# Fitting a helical minibinder to a putative transcriptional regulator

How does a small protein grip a surface where greasy side chains, hydroxyl groups and charges lie side by side? Covering hydrocarbon is usually favorable, but a polar group that loses its water generally needs a new partner. That was the problem posed by our target, a putative transcriptional regulator, at a site assembled from helices, strands and loops.

The target sequence was: MEIRTATEIGKCLSNQTRMQILEWLKEPEKNFPPHETLEHFNDGVCVTYIQEKAGLSQSTISTYLTNMEKCGLLISTRHGKWSYLKRNEEVIKQFTDFIS

The starting binder, 85 residues long, was: GGKKMTEEEKEKAIDELMKKLYNNKRLKEVFKHWANFLLKALLKNDKKLAEEVFDELIEDYKDGDEDLKKAFEELREEAREILSQ

The predicted pose of the binder on its target:
């Protein structure tokens, strides 16, 4: 991992809510209600469910999730009309290896 | 006038709107995760949430090129027609 990439990840994680989102996504079945349209969490959690749990505005959550995806912490998958987000475990491991 | 839609016609119109959004690479990039909130608004018949989505995105991209602005505005009008039912 390059130092520039690690720096962007560090900037993204310097916010309590963005860190909390990563923690919630470790155990989506414990932290979120079942999806209505996709009966599993294999590809992550629907964006609207993350917003509802965080209790923040759609604007704030959309910006946060976009930034987390751009820096590589999250992977977005679309099923039908809905988007789902999960942890990018490879990038997270690379980052923790870099700083350890 | 004669703008009342059946539930089936409304669902088809929502599907078509979302396809236009996702099939236009530039609209898809503008909306990002806002697309989920627009879809929620359309399915819940929530005019306020739909307008919030479009209002936030106009403020972020109002200086975009004319083709993107036109595509964005056309999508907004289609959403308004669906929500006027």
């Amino acid at each position: 991992m390059e130092i520039r990439t690690a720096t962007e990840i560090g900037k993204c994680l310097s916010n309590q809510t963005r860190m909390q989102i990563l923690e919630w996504l470790k155990e989506p079945e414990k932290n979120f209600p079942p999806h209505e349209t996709l009966e599993h969490f294999n590809d992550g959690v629907c964006v609207t469910y993350i917003q509802e749990k965080a209790g923040l505005s759609q604007s704030t959550i959309s910006t946060y999730l976009t930034n987390m995806e751009k820096c590589g912490l999250l992977i977005s998958t679309r099923h039908g009309k809905w988007s789902y987000l999960k942890r990018n475990e490879e990038v997270i491991k690379q980052f923790t290896d870099f700083i350890s | 006038g004669g703008k009342k839609m059946t539930e089936e016609e409304k669902e088809k119109a929502i599907d078509e709107l979302m396809k236009k959004l996702y099939n236009n690479k530039r609209l898809k990039e503008v909306f990002k995760h806002w697309a989920n909130f627009l879809l929620k608004a359309l399915l819940k018949n929530d005019k306020k949430l739909a307008e919030e989505v479009f209002d936030e995105l106009i403020e972020d991209y109002k200086d975009g090129d004319e083709d993107l602005k036109k595509a964005f505005e056309e999508l907004r009008e289609e959403a308004r027609e669906i929500l006027s039912q």

Every structure here was computed, and each swap's effect was judged from the modelled interface rather than measured. A script made the swaps one at a time in the best binder so far, which we'll call the working design.

## 1. D67E

The first swap, D67E in the binder's fifth helix, left the prediction essentially unchanged. Glutamate kept the negative charge and added a methylene group, but neither side chain was in consistent contact with the target. The starting binder remained the working design.

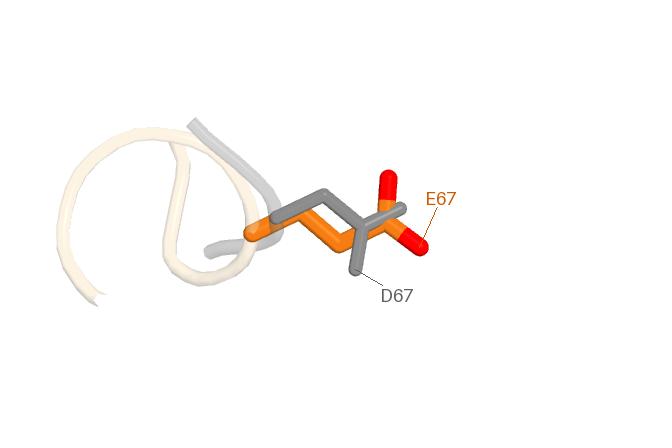
The D67E swap, with the old side chain in gray and the new one in orange; target residues, blue in these close-ups, are too distant to appear here. Only one of the repeated predictions is pictured each time, with dashes for its possible hydrogen bonds; the discussion ignores those that don't recur across predictions.

## 2. N36W

N36W, in the binder's third helix, was expected to hurt badly. Asparagine had nestled against target V47, W82 and S83, making a hydrogen bond to the backbone of S83. With tryptophan, the binder could not be placed reliably, so there were no new contacts to read. The large ring probably neither fitted the space nor replaced that bond, and N36 stayed.

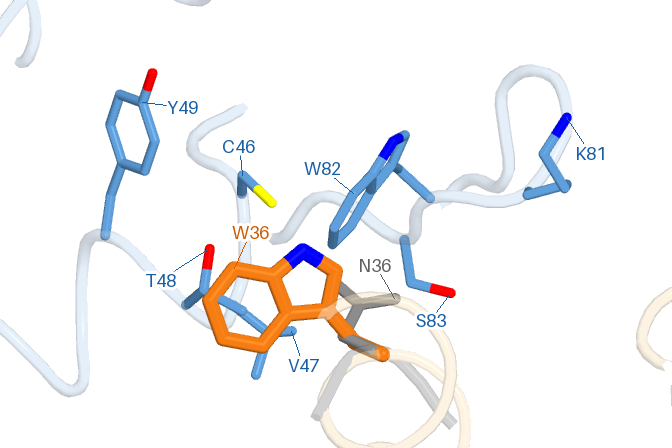
N36W laid onto the earlier design's pose, near target residues including V47, W82 and S83.

## 3. H33F

H33F, also in the third helix, came out far ahead in the prediction. Histidine had rested against target V47, L65, T66 and L85 and hydrogen-bonded to E69. Phenylalanine gave up that bond, kept the packing, and also reached target S76 and S83. Next door, binder K32 left target T66 and formed a salt bridge with E69.

A patch lined with valine and leucine plausibly preferred a nonpolar ring to a polar imidazole, while the lysine may have compensated E69 for its lost partner. H33F was carried into the working design.

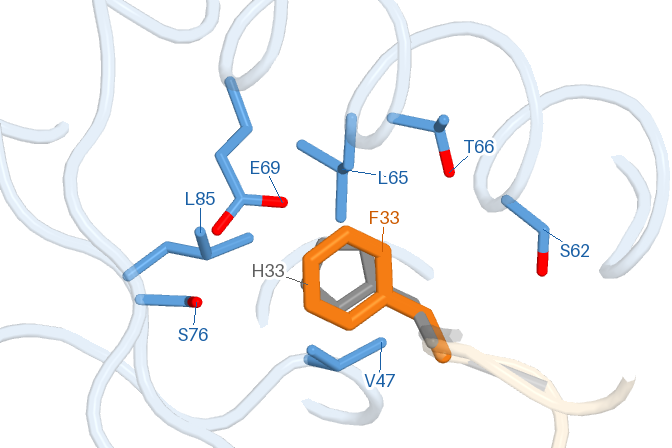
H33F among target V47, S62, L65, T66, E69, S76 and L85.

## 4. F37N

One helical turn along, F37N made a much poorer predicted binder and was dropped. Phenylalanine had covered target V47, T48, Q51 and Q58, whereas asparagine hydrogen-bonded to the glutamines. Elsewhere, binder F33 gained contact with target E69, and binder E56 with target S59. Hydrogen bonds to groups that water can already satisfy often earn little, and these apparently could not repay the loss of the ring.

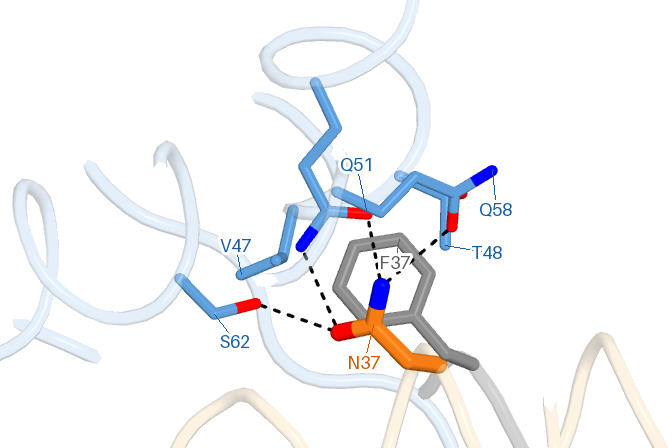
F37N beside target V47, T48, Q51, Q58 and S62.

## 5. K40L

K40L, farther down the third helix, came out level with the working design and was not kept. Lysine had leaned on target T48 and formed a salt bridge with E52, while leucine only grazed target T48 and W82. That ion pair therefore seemed to contribute little.

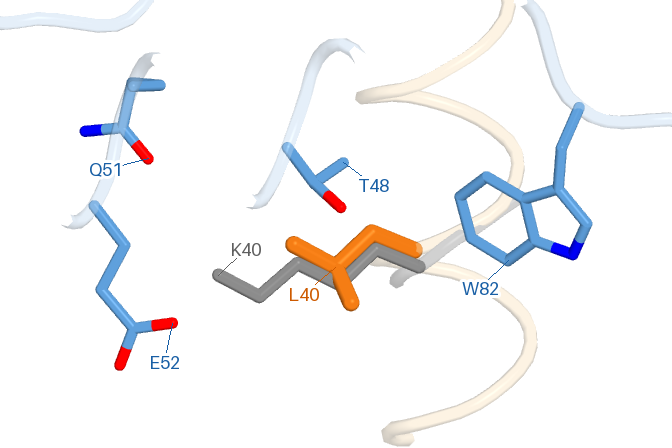
K40L with target T48, Q51, E52 and W82.

## 6. D15W

In the binder's first helix, D15W was expected to reduce affinity sharply. Aspartate had formed a salt bridge with K81, in a target loop, and tryptophan instead lay against target G80 and K81. The added surface did not appear to make up for the lost charge pairing, though the ring's bulk may also have been a burden. D15 was retained.

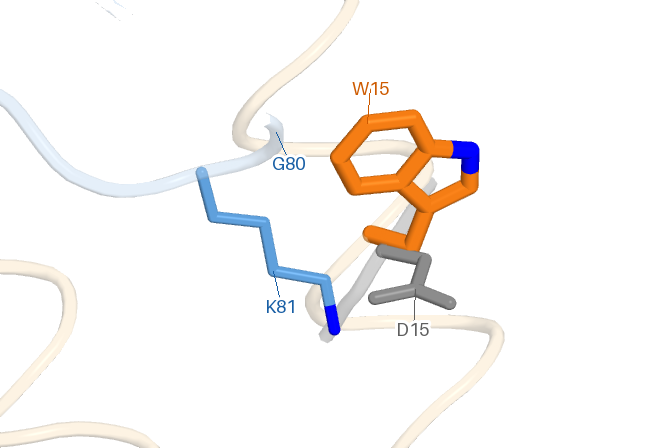
D15W next to target G80 and K81.

## 7. F37W

F37W made no real difference to predicted binding. Tryptophan preserved the phenylalanine's contacts, extended to target I61 and S62, and hydrogen-bonded to Q51. Binder W34 also gained a hydrogen bond to target S62, while binder K40 lost touch with target T48. There was evidently room for a larger aromatic ring, but the extra contacts brought no net advantage, so F37 stayed.

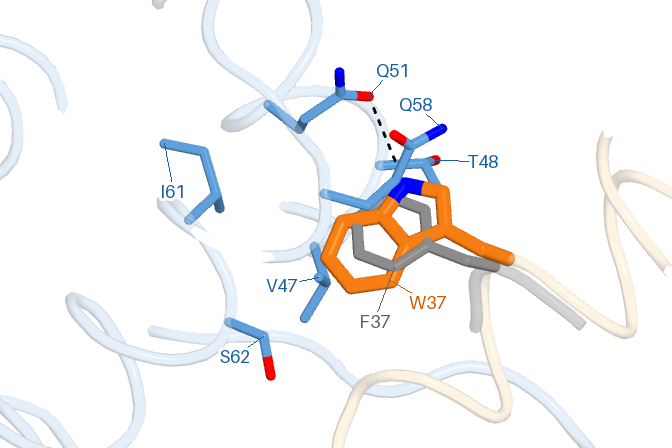
F37W among target V47, T48, Q51, Q58, I61 and S62.

## 8. F33A

F33A fell far behind in the prediction and was discarded. Alanine touched only target V47 and S62, leaving the ring's contacts with L65, T66, S76, S83 and L85 unmade. The interface shifted elsewhere too: binder Y22 hydrogen-bonded to target S83, binder K32 met target T66 and K70, and binder K40 let go of target T48 and E52. The simplest reading was that a methyl group could not fill the hydrophobic patch.

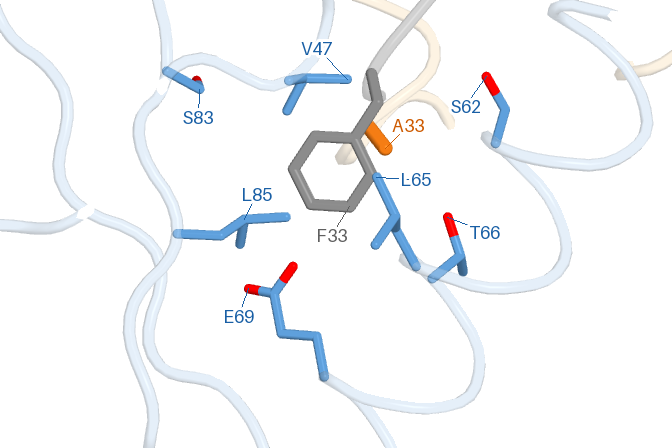
F33A with target residues including V47, S62, L65 and L85.

## 9. F33M

F33M was expected to weaken binding greatly. Methionine still reached target V47, L65 and L85, but exchanged T66, S76 and S83 for S62 and E69, and binder K32 lost its salt bridge to target E69. Being greasy was apparently insufficient. A flexible chain may have matched this surface less well than a flat, rigid ring, and the working design kept F33.

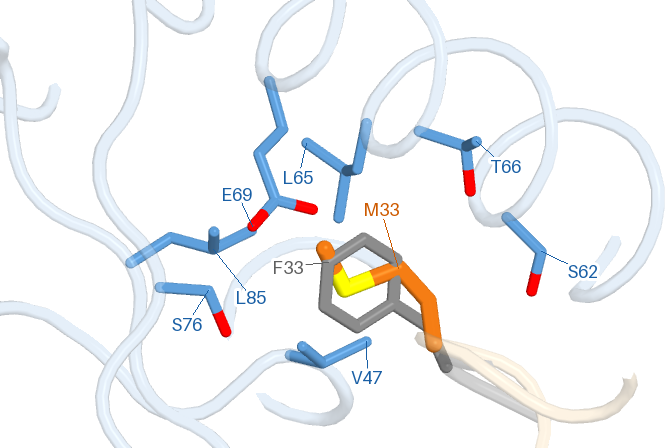
F33M surrounded by target V47, S62, L65, T66, E69, S76 and L85.

## 10. E56V

E56V, in the binder's fourth helix, was expected neither to help nor to hurt. Glutamate had only brushed target S59, and valine found no lasting partner. With so little interaction at stake, removing the charge seemed immaterial, and the swap was set aside.

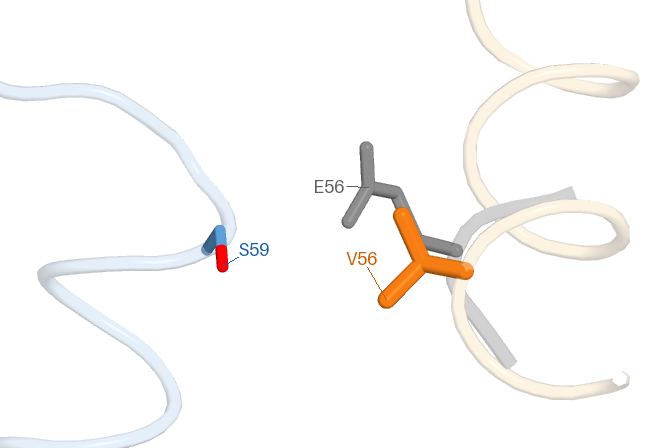
E56V near target S59.

## 11. F33D

F33D gave a far poorer predicted binder and was rejected. Where phenylalanine had settled against target V47, L65 and L85, the aspartate design yielded no trustworthy arrangement of the complex. A likely reason was the cost of stripping water from a carboxylate among nonpolar side chains, on top of losing the ring.

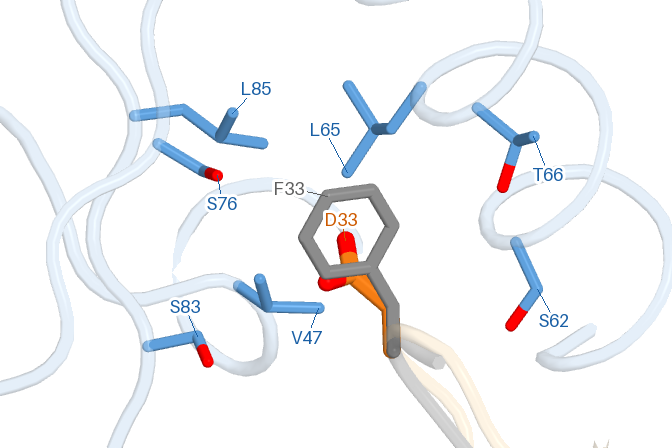
F33D laid onto the earlier design's pose, with target residues including V47, L65 and L85.

## 12. K32E

K32E, in the binder loop just before the third helix, came out behind in the prediction. Lysine's salt bridge with target E69 gave way to a pair of neighboring negative charges. The new glutamate did hydrogen-bond to target S76, while binder F33 gained contact with target S62 and binder E56 engaged target S59, including its backbone. Those gains presumably failed to offset turning attraction into repulsion, and K32 stayed.

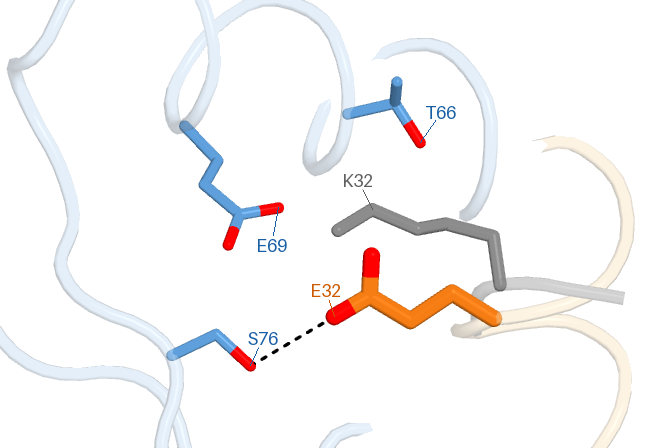
K32E beside target T66, E69 and S76.

## 13. F33N

F33N was expected to hurt severely and was not carried forward. The ring's seat on the target's hydrophobic patch was gone, and no dependable binding geometry emerged. Since asparagine is neutral, charge alone probably did not explain the aspartate result. Small polar side chains seemed ill suited here, charged or not.

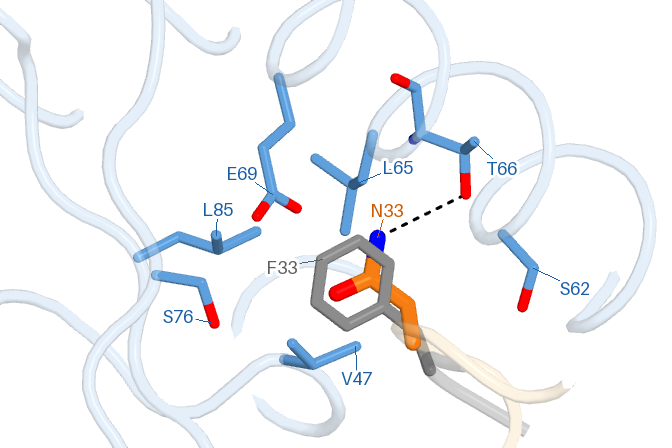
F33N with target residues including V47, L65, T66 and L85.

## 14. M18F

M18F, in the first helix, was expected to enhance affinity. Phenylalanine lay against target K81, as methionine had, and binder I14 now touched that lysine as well. Lysine carries a long hydrocarbon stem beneath its charge, and the ring may have helped cradle it, although the small change in contacts left that explanation tentative. M18F joined H33F in the working design.

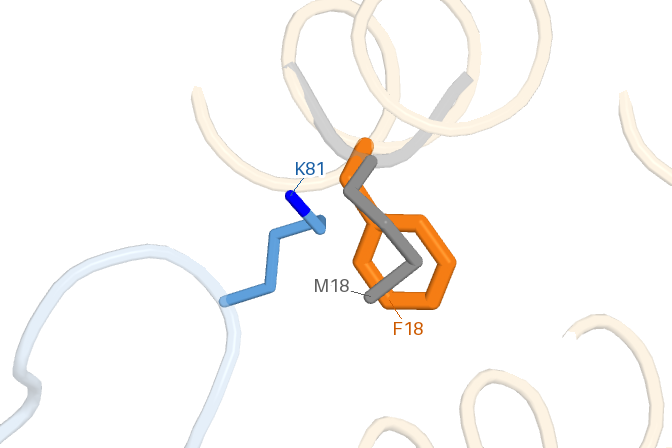
M18F alongside target K81.

## 15. G64A

G64A, in a binder loop, tied with the new working design in the prediction. Neither residue made a persistent contact with the target. Alanine restricts the backbone more than glycine does, but any stiffening brought no visible benefit, and G64 remained.

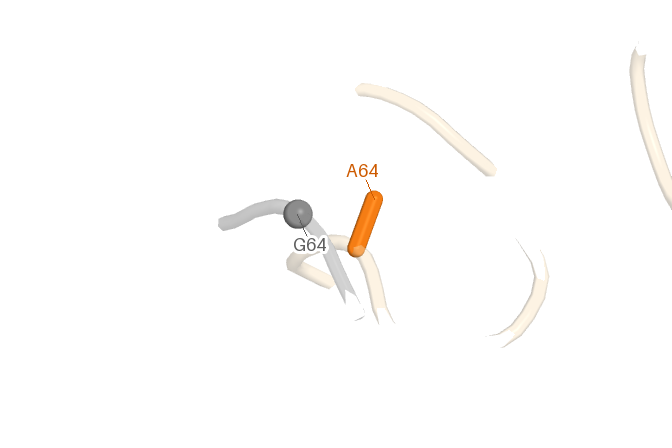
G64A, with no target residue near enough to be drawn.

## 16. K28E

K28E, in the binder's second helix, left predicted affinity about where it was. Lysine had sat near the like charge of target R78, and glutamate turned that encounter into a salt bridge. Binder N36 also gained a hydrogen bond to target S83. These favorable-looking contacts did not explain the flat result, and the swap was not adopted.

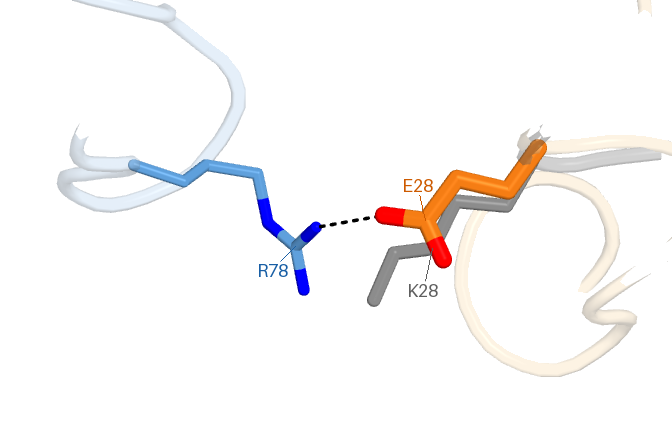
K28E next to target R78.

## 17. K40H

K40H was neutral in the prediction and was passed over. Lysine's contact with target T48 and salt bridge with E52 dwindled to histidine's glancing approaches to T48, E52 and W82. Together with the leucine design, this suggested that binder position 40 carried little of the load.

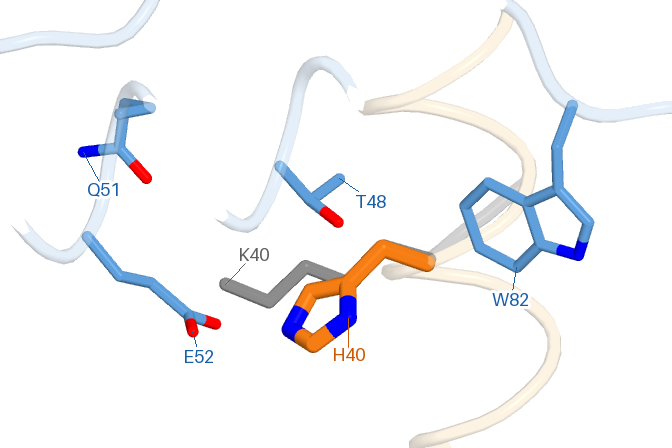
K40H near target T48, Q51, E52 and W82.

## 18. N36Y

N36Y came out far behind in the prediction, so asparagine stayed. As with tryptophan, no credible placement replaced the original fit against target V47, W82 and S83. Both aromatic swaps pointed to a tight space, although neither separated crowding from loss of the hydrogen bond to the target backbone.

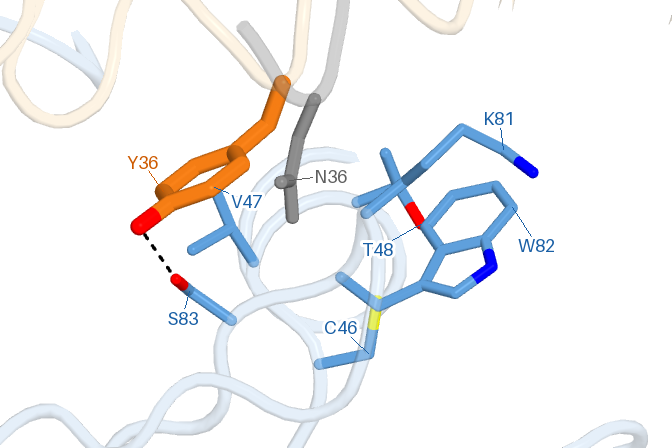
N36Y laid onto the earlier design's pose, among target C46, V47, T48, K81, W82 and S83.

## 19. E56S

E56S produced an equivalent predicted binder and was not kept. Glutamate's faint touch on target S59 disappeared, and serine established nothing in its place. A small polar residue thus fared like the nonpolar valine, consistent with a position on the fringe of the interface.

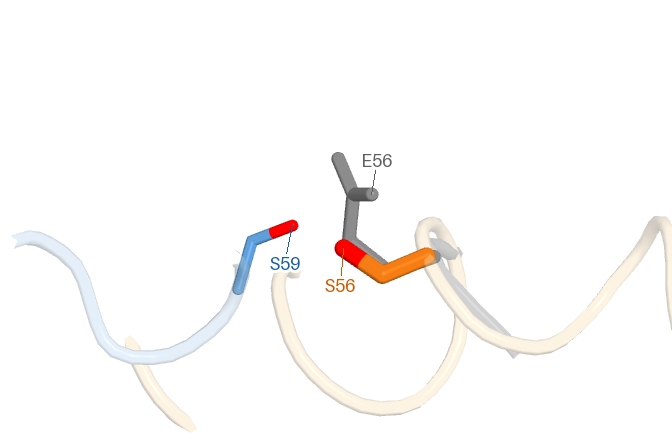
E56S beside target S59.

## What the predictions favored

The best design overall carried H33F and M18F, and its sequence was: GGKKMTEEEKEKAIDELFKKLYNNKRLKEVFKFWANFLLKALLKNDKKLAEEVFDELIEDYKDGDEDLKKAFEELREEAREILSQ

It came out far ahead of the starting binder in the prediction, with a confidently modelled interface.

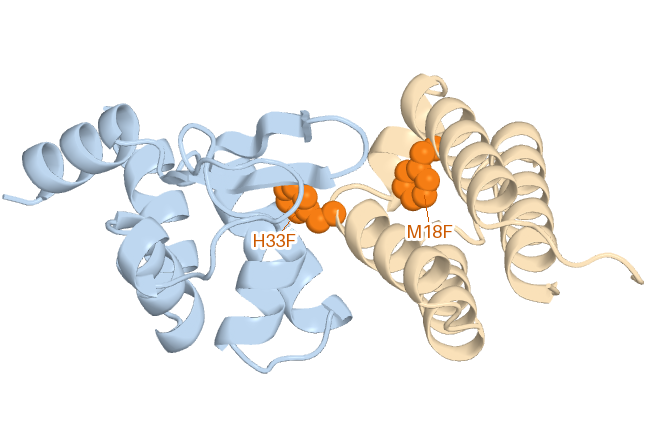
The whole final complex, with the target in pale blue, the binder in pale orange, and the changed side chains F18 and F33 as orange spheres.

The predictions centered on the binder's third helix. At position 33 they favored phenylalanine against target V47, L65 and L85, well above histidine, methionine, alanine, aspartate or asparagine. At binder position 37 they favored an aromatic ring, either phenylalanine or tryptophan, across target V47, T48, Q51 and Q58. Between those rings, they preferred the compact N36, hydrogen-bonded to the backbone of target S83.

A second focus was target K81, where the predictions favored a negative charge from binder D15 and a ring from binder F18. They also preferred lysine to glutamate at binder position 32, opposite target E69. Salt bridges were not all equal, however: losing one at binder position 40 or gaining one at 28 changed little, as did the swaps at the outlying positions 56, 64 and 67.

For predicted binding, the things to avoid in the binder were losing the ring at 33 or 37, forcing a bulky aromatic into 36, trading the acid at 15 for tryptophan, and putting a negative charge at 32. What the predictions favored was a pair of aromatic anchors flanking a small hydrogen-bonding side chain, supported by charge pairing and nonpolar contact around target K81.